Interviewer: How does a nanobody grip a surface that mixes charged side chains with exposed hydrophobic ones?

Designer: That is the problem posed by this site on a DeoR family transcriptional regulator, where a glutamate-rich loop and helix lie alongside tryptophan and leucines. All structures and binding effects here are computed estimates, untested by experiment.

Interviewer: The target sequence is: MTLYNARDEARPPEPWENNMNERQLKALEYVQRNGSISNGDYRQLCQHVGPETLRLDLSDLVNKGVLLKIGDKRGTRYILK

The starting nanobody is: QVQLQESGGGLVQAGGSLRLSCAASRSVFVTLSINWYRQPPGMQRELVATIDLISNTNYADSVKGRFTISRDRARNTVYLQMNSLKPEDTGVYYCNAVVRSPDSRGAEDYWGQGTQVTVSS

This is the structural model for those sequences.
Amino acid sequence: MTLYNARDEARPPEPWENNMNERQLKALEYVQRNGSISNGDYRQLCQHVGPETLRLDLSDLVNKGVLLKIGDKRGTRYILK
Amino acid sequence: QVQLQESGGGLVQAGGSLRLSCAASRSVFVTLSINWYRQPPGMQRELVATIDLISNTNYADSVKGRFTISRDRARNTVYLQMNSLKPEDTGVYYCNAVVRSPDSRGAEDYWGQGTQVTVSS
């Protein structure tokens, strides 16, 4: 549940605000702090998680329009729109 | 915790322009939105403009076409460009950040101290 202020006409929830898991929130915090995140950075953030799950996390954020995928192959990074 | 500092307020004649800035401290929170509110004399605080994490914007009807919210991510600063100012735009303008910890399901609000905007006839 999100609380903004006493006047509840403030703003509707954005589609991306729902259904983000804890790992994805860590990825977004990392991008805010560092400007971008790579698959390698994400693996370091979430060492207990398999690489396929991590790739799907980032792909989901791209599909939701939260992140943009830039670069190619081993130079792939993700940034905020 | 997030610290917010507004600047750019002042006295301006009707039809003039001002640009407000809201500088946010670095934090471990995901910033869901940065918002501008205003409190006119003797009235309740009201939402003016929003910019969310992915730069979607929204405006109160009373300011559409005159005000523009924008962001410089490198400086962690949000701006409110206010053009064609009217006396009814007079008030204290507050910056608000809605943030979320990766460790928490709840969002939190942080507020600046406000900057006075006075628009004379």
């Amino acid at each position: 549940m999100t609380l903004y202020n006493a006047r509840d006409e403030a703003r509707p929830p954005e589609p991306w605000e729902n259904n983000m898991n804890e790992r994805q929130l860590k990825a977004l915090e990392y991008v805010q702090r560092n400007g971008s995140i790579s698959n390698g950075d994400y693996r370091q953030l979430c060492q207990h998680v398999g690489p396929e799950t991590l790739r799907l996390d980032l792909s989901d954020l791209v599909n939701k329009g939260v992140l943009l995928k830039i670069g190619d192959k081993r130079g792939t990074r993700y940034i905020l729109k | 915790q997030v610290q917010l500092q507004e600047s750019g307020g002042g006295l301006v004649q009707a039809g003039g322009s001002l640009r407000l800035s809201c500088a946010a401290s670095r934090s471990v929170f995901v910033t869901l939105s940065i918002n501008w509110y205003r409190q006119p004399p003797g009235m309740q605080r009201e939402l003016v403009a929003t910019i969310d994490l992915i730069s979607n914007t929204n405006y109160a009807d009373s300011v559409k076409g005159r005000f523009t919210i924008s962001r410089d991510r490198a400086r962690n600063t949000v701006y409110l460009q206010m053009n064609s100012l009217k006396p009814e735009d007079t008030g204290v303008y507050y910056c608000n950040a809605v943030v979320r910890s990766p460790d928490s399901r709840g969002a939190e609000d942080y507020w600046g101290q406000g900057t006075q905007v006075t628009v004379s006839s």

Numbering is sequential along each chain. Edits are always in the nanobody, and the residues they contact are the target's. How do Asp52Ile and Ser101Trp affect complex formation?

Designer: Asp52 in CDR2 rests on Trp16, near the like-charged Glu14, and Ser101 in CDR3 grazes Leu25. Complex formation is predicted to be strongly disfavoured, so the starting design remains the current lead. No reliable pose emerges, leaving either edit a possible cause.

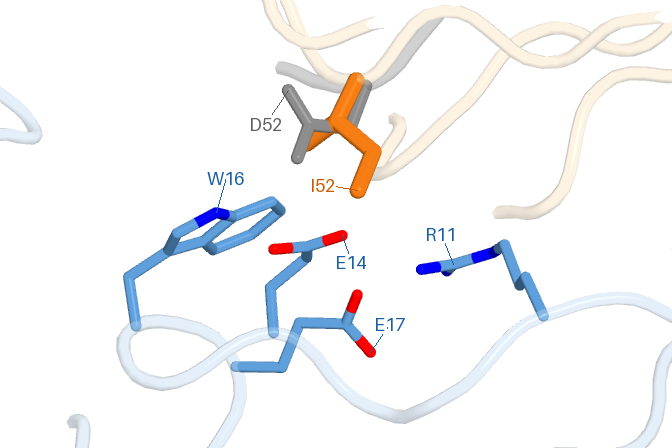
Asp52Ile overlaid on the earlier pose near target Glu14 and Trp16, with the old side chain gray, the new one orange and target residues blue. The close-ups each come from a single predicted structure, whose polar contacts are dashed; the text counts only contacts that most of the models share.

Interviewer: Is the Ala107Gly mutant a better binder than the current lead?

Designer: Ala107 in CDR3 has no lasting contact. The two are predicted to be on par, so alanine stays. Glycine makes no steady contact either, though the pose shifts and the binder's Val30 leaves Leu25.

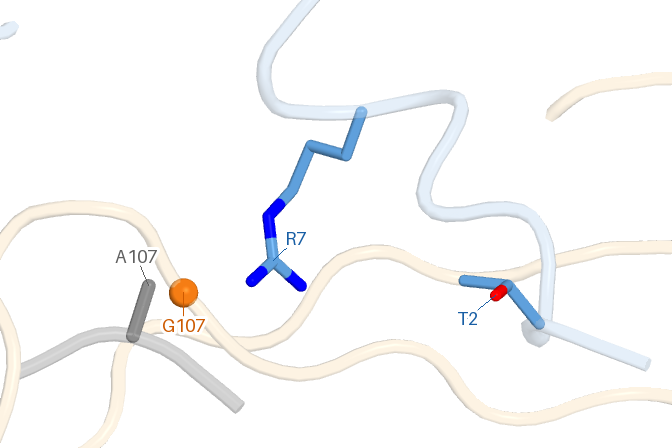
Ala107Gly with target Thr2 and Arg7.

Interviewer: How would Val28Pro with Ile54Thr change engagement?

Designer: Val28 in CDR1 brushes Glu29 and Arg33, while Ile54 in CDR2 lies against Trp16 and Val66. Modelled engagement weakens, and the pair is dropped. The pose is uncertain, but threonine may be too polar for that hydrophobic patch.

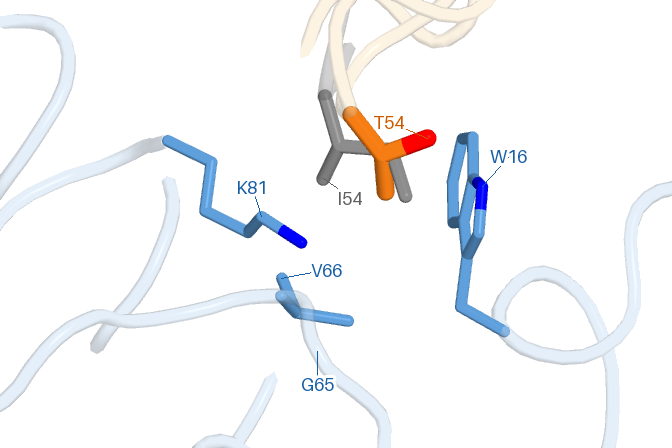
Ile54Thr overlaid on the earlier pose near target Trp16 and Val66.

Interviewer: Does Phe29Gly gain or lose affinity?

Designer: Phe29 in CDR1 hydrogen-bonds to Gln32 through its backbone. The mutant gains a great deal of predicted affinity and becomes the current lead. Gly29's backbone bonds to Glu29, which the binder's Pro102 now touches too. Perhaps the aromatic ring hinders the loop from settling against the helix.

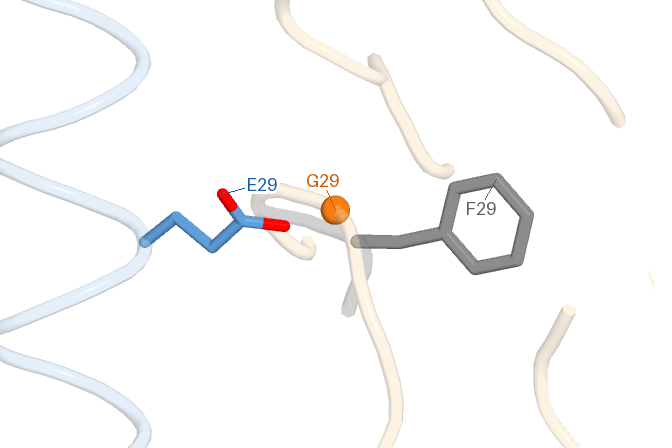
Phe29Gly with target Glu29.

Interviewer: What do Thr31Ile and Asp52Ser do to complex formation?

Designer: Thr31 in CDR1 makes a backbone hydrogen bond to Gln32, and Asp52 still sits on Trp16 beside Glu14. Complex formation is predicted to be favoured, and both edits join the current lead. Ile31 keeps the backbone bond. Ser52 and the binder's Asn56 hydrogen-bond to Glu14, while its Leu47 and Thr50 reach Glu9 and Arg11. Trading repulsion for a hydrogen bond plausibly helps, though either edit could contribute.

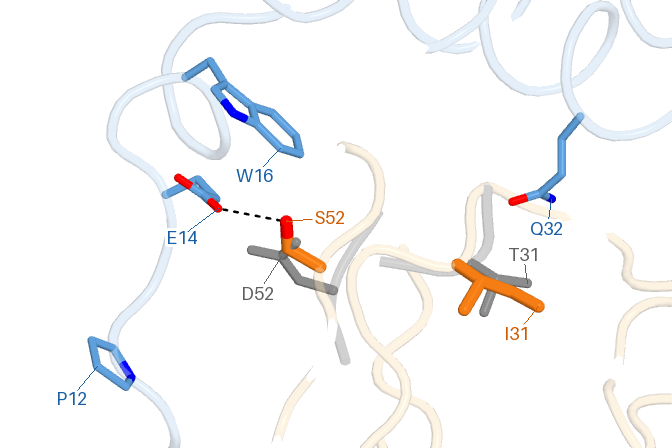
Asp52Ser and Thr31Ile with target Glu14, Trp16 and Gln32.

Interviewer: Does Gly29Ala make a better binder?

Designer: Gly29's backbone now bonds to both Glu29 and Gln32. Predicted binding is about equal, so glycine stays. Alanine holds only Gln32, suggesting that the Glu29 bond is dispensable.

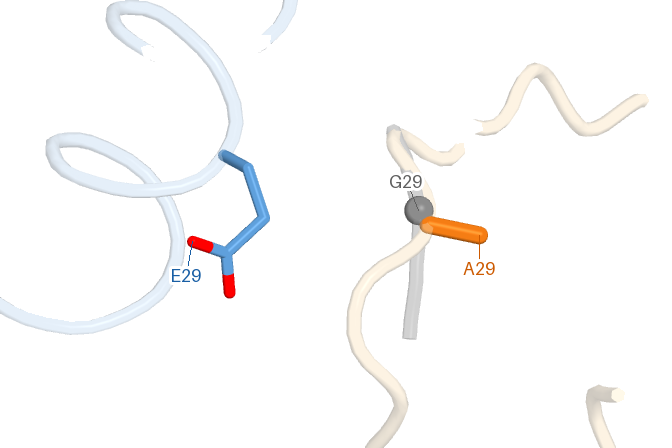
Gly29Ala with target Glu29.

Interviewer: How does engagement respond to Ile54Tyr with Asp103Gln?

Designer: Ile54 touches Glu14, Trp16 and Val66, and Asp103 in CDR3 sits near the like-charged Glu22. Computed engagement weakens sharply, so neither is kept. Gln103 has no steady partner. Tyr54 hydrogen-bonds to Glu14, but the binder's Ser52 loses its hold there, so the larger ring may disrupt its neighbours.

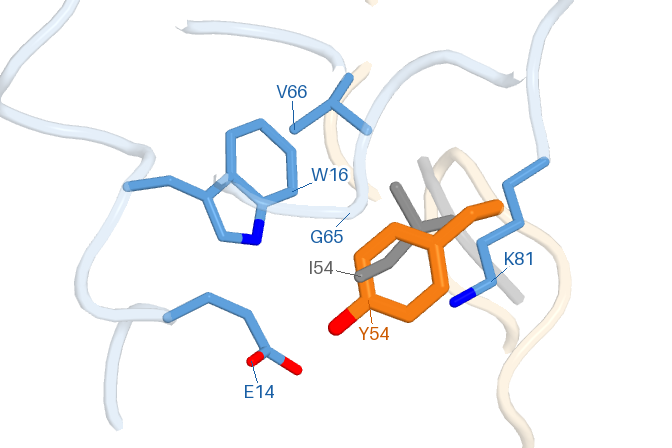
Ile54Tyr with target Glu14, Trp16 and Val66.

Interviewer: Is affinity gained or lost with Val30Asn and Leu32Met?

Designer: In CDR1, Val30 nestles against Leu25, Leu28 and Glu29, and Leu32 against Trp16 and Glu17. Predicted affinity falls steeply, and both are discarded. Met32 keeps the same partners, but Asn30 abandons the leucines and bonds to Glu29's backbone as the pose shifts. An amide probably suits that greasy surface poorly.

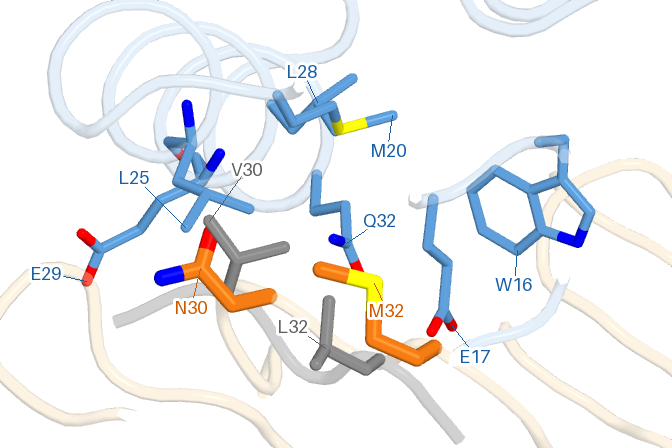
Val30Asn and Leu32Met with target Trp16, Leu25, Leu28 and Glu29.

Interviewer: What about complex formation with Val28Pro and Val99Thr?

Designer: Val28 skims Glu29 and Arg33, and Val99 in CDR3 has no steady partner. Complex formation is predicted to be favoured, making this mutant the current lead. Pro28 only grazes Glu29 and Thr99 stays clear, so contacts don't explain the gain. Proline's presence here does suggest that Ile54Thr caused the earlier setback.

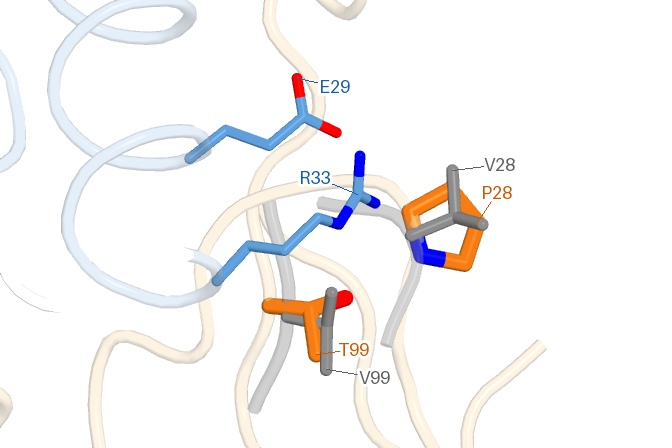
Val28Pro and Val99Thr with target Glu29 and Arg33.

Interviewer: Is the mutant with Ile31Val and Arg100Asn a better binder?

Designer: Ile31 both bonds to Gln32 and leans on it. Arg100 in CDR3 lies against Leu25 and hydrogen-bonds to Glu17's backbone. The mutant is predicted to be a far poorer binder and is set aside. Val31 keeps only its backbone bond, and Asn100 only Leu25, probably being too short to reach Glu17.

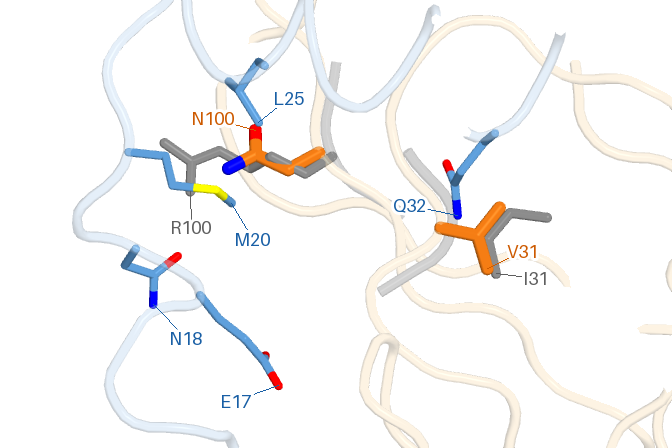
Arg100Asn and Ile31Val with target Glu17, Leu25 and Gln32.

Interviewer: How would Gly29Lys with Arg100Lys alter engagement?

Designer: Gly29 bonds to Glu29 and Gln32, while Arg100 spans Leu25 and Glu17. Modelled engagement is much weaker, so the current lead stands. Lys29 retains only Gln32, and Lys100 misses the Glu17 bond. Positive charge alone may not replace arginine's guanidinium group, although Lys29 could share the blame.

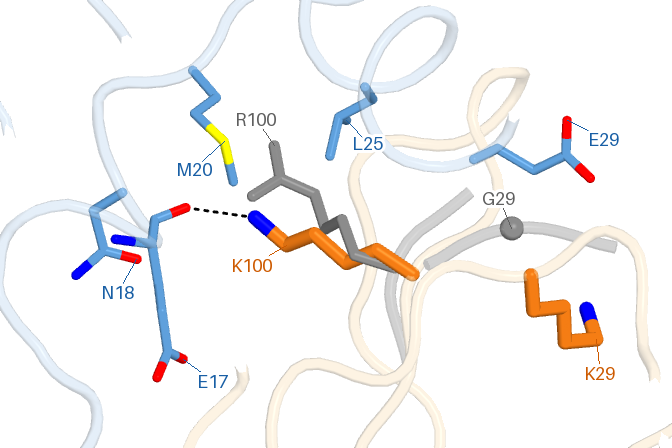
Arg100Lys and Gly29Lys with target Glu17, Leu25 and Glu29.

Interviewer: Does Pro102Phe gain or lose affinity?

Designer: Pro102 in CDR3 rests on Leu25 and Lys26. Predicted affinity is essentially unchanged, and proline stays. Phenylalanine touches Glu22 and Lys26 instead, apparently trading one contact for a comparable one.

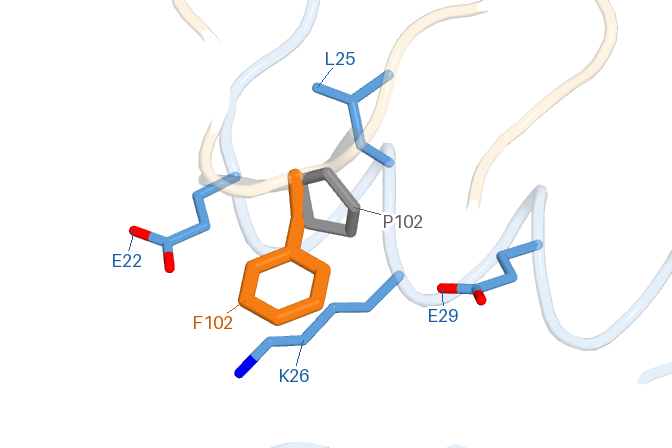
Pro102Phe with target Glu22, Leu25 and Lys26.

Interviewer: What does Val30Thr do to complex formation?

Designer: Val30 sits against Leu25, Leu28 and Glu29. Complex formation is predicted to be strongly disfavoured, so valine stays. Threonine bonds to Leu25's backbone but loses the packing, and the binder's Gly29 releases Gln32. Since threonine is nearly valine's shape, polarity is the likely problem.

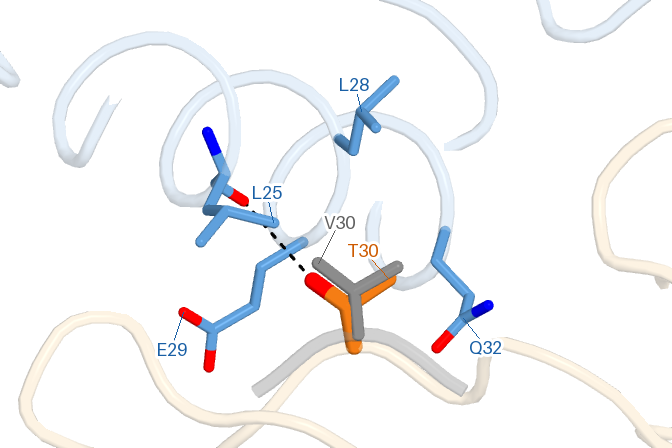
Val30Thr with target Leu25, Leu28 and Glu29.

Interviewer: Do Val98Ser and Arg100Gln make a better binder?

Designer: Val98 in CDR3 touches Arg11, and Arg100 holds Glu17 and Leu25. Predicted binding is far poorer, and neither is adopted. Ser98 loses Arg11, Gln100 loses Glu17, and the pose shifts. Each arginine replacement forfeits that bond, which suggests it matters, though none comes as a lone edit.

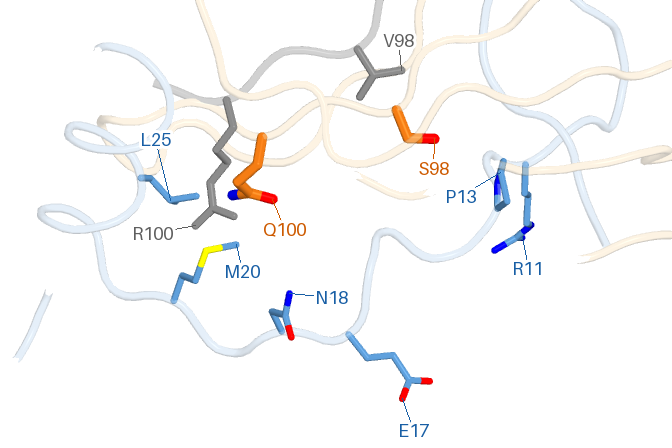
Arg100Gln and Val98Ser with target Arg11, Glu17 and Leu25.

Interviewer: How would Ser27Glu with Gly29Leu change engagement?

Designer: Ser27 in CDR1 brushes Gln32 and Arg33, and Gly29 bonds to Glu29 and Gln32. Computed engagement is about the same, so the current lead holds. Glu27 grazes Glu29, Leu29 keeps the Gln32 bond, and the binder's Arg26 bonds to Gln32's backbone. Position 29 apparently accepts some bulk.

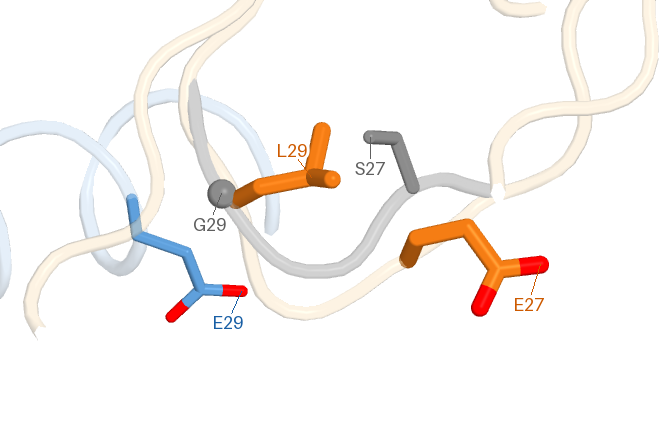
Gly29Leu and Ser27Glu with target Glu29.

Interviewer: What happens to affinity with Ile54Val and Asn58Asp?

Designer: Ile54 covers Glu14, Trp16 and Val66, and Asn58 in CDR2 touches Pro12. The mutant loses predicted affinity and is not kept. Val54 swaps Glu14 for Lys81, and Asp58 loses Pro12. Either the shorter side chain or added negative charge near an acidic loop could be responsible.

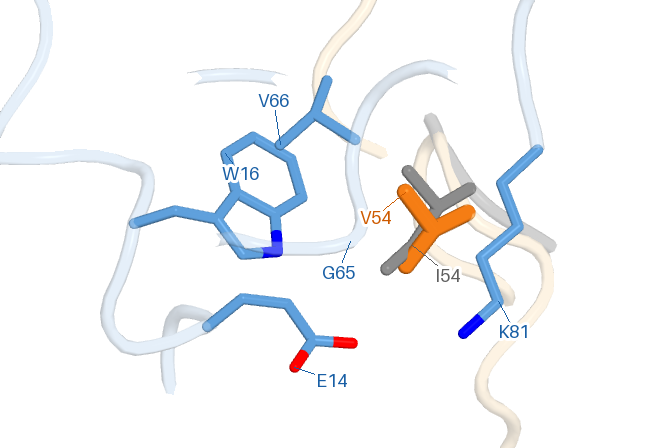
Ile54Val with target Glu14, Trp16, Val66 and Lys81.

Interviewer: How does Leu53Ile affect complex formation?

Designer: Leu53 in CDR2 lies against Trp16 and Leu80. Complex formation is predicted to be unaffected, so leucine stays. Isoleucine keeps both and adds Gln32, while the binder's Leu32 slips off Trp16. Either isomer seems to suit this hydrophobic spot.

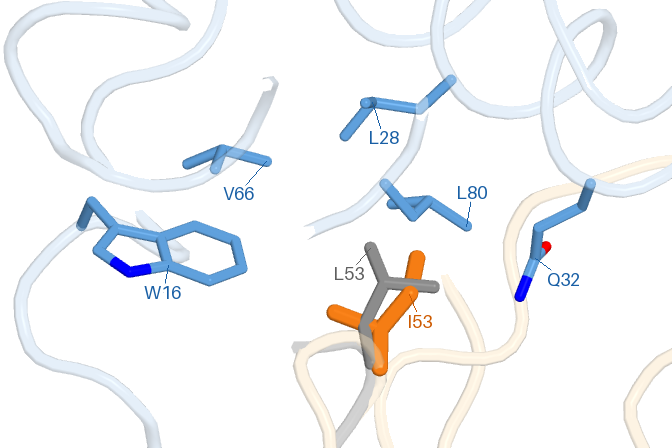
Leu53Ile with target Trp16, Gln32 and Leu80.

Interviewer: Is the mutant with Ser27Asp and Thr50Ile a better binder?

Designer: Ser27 skims Gln32 and Arg33, and Thr50 in CDR2 rests on Arg11. It is predicted to be a much poorer binder and is dropped. Without a dependable pose, contacts can't explain why. Glutamate's tolerance at position 27 points tentatively toward Thr50Ile.

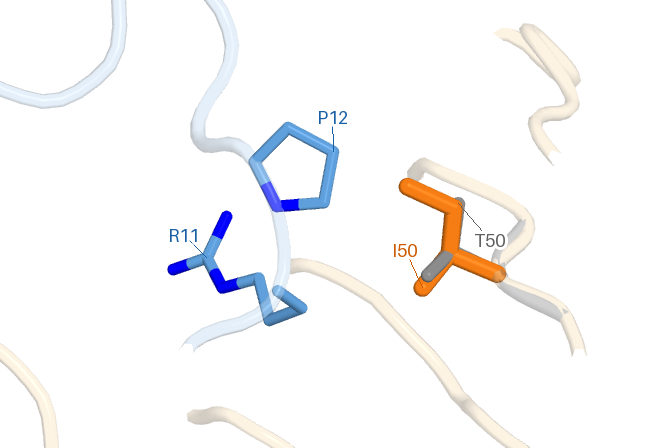
Thr50Ile overlaid on the earlier pose near target Arg11 and Pro12.

Interviewer: Which design is best overall?

Designer: The one carrying Val28Pro, Phe29Gly, Thr31Ile, Asp52Ser and Val99Thr, with a confidently modelled interface and far better predicted binding than the start: QVQLQESGGGLVQAGGSLRLSCAASRSPGVILSINWYRQPPGMQRELVATISLISNTNYADSVKGRFTISRDRARNTVYLQMNSLKPEDTGVYYCNAVTRSPDSRGAEDYWGQGTQVTVSS

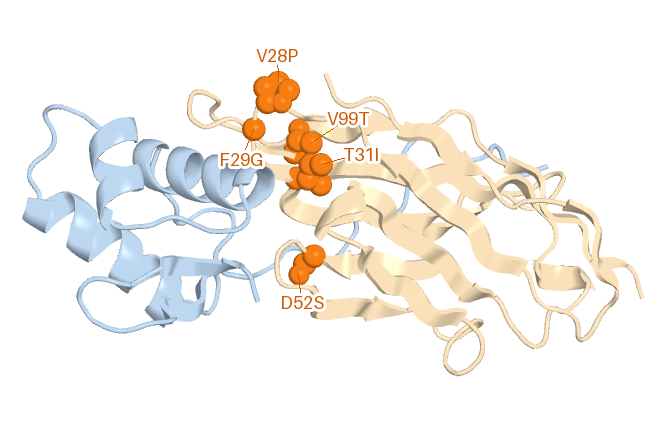
The final complex, with the target pale blue, the binder pale orange and side chains that differ from the start as orange spheres.

Interviewer: What does this target want from a binder?

Designer: The predictions favour hydrophobic side chains on its hydrophobic patches: Val30 against the target's Leu25 and Leu28, leucine or isoleucine at 53 against Trp16 and Leu80, and Ile54 against Trp16 and Val66. CDR1's backbone bonds to the target's Gln32, with glycine, alanine or leucine at 29 preferred to phenylalanine.

The target's acidic loop appears to suit hydrogen-bond donors, namely the binder's Ser52 and Asn56 at Glu14 and its Arg100 at Glu17's backbone. The binder's Thr50 and Val98 rest on Arg11, and its framework adds a salt bridge from Arg45 to Asp8.

The clearest thing to avoid is polarity at binder position 30. Evidence from paired edits also argues against an acid at 52 and against replacing Ile54 or Arg100. A new hydrogen bond seems a poor bargain when it displaces existing packing.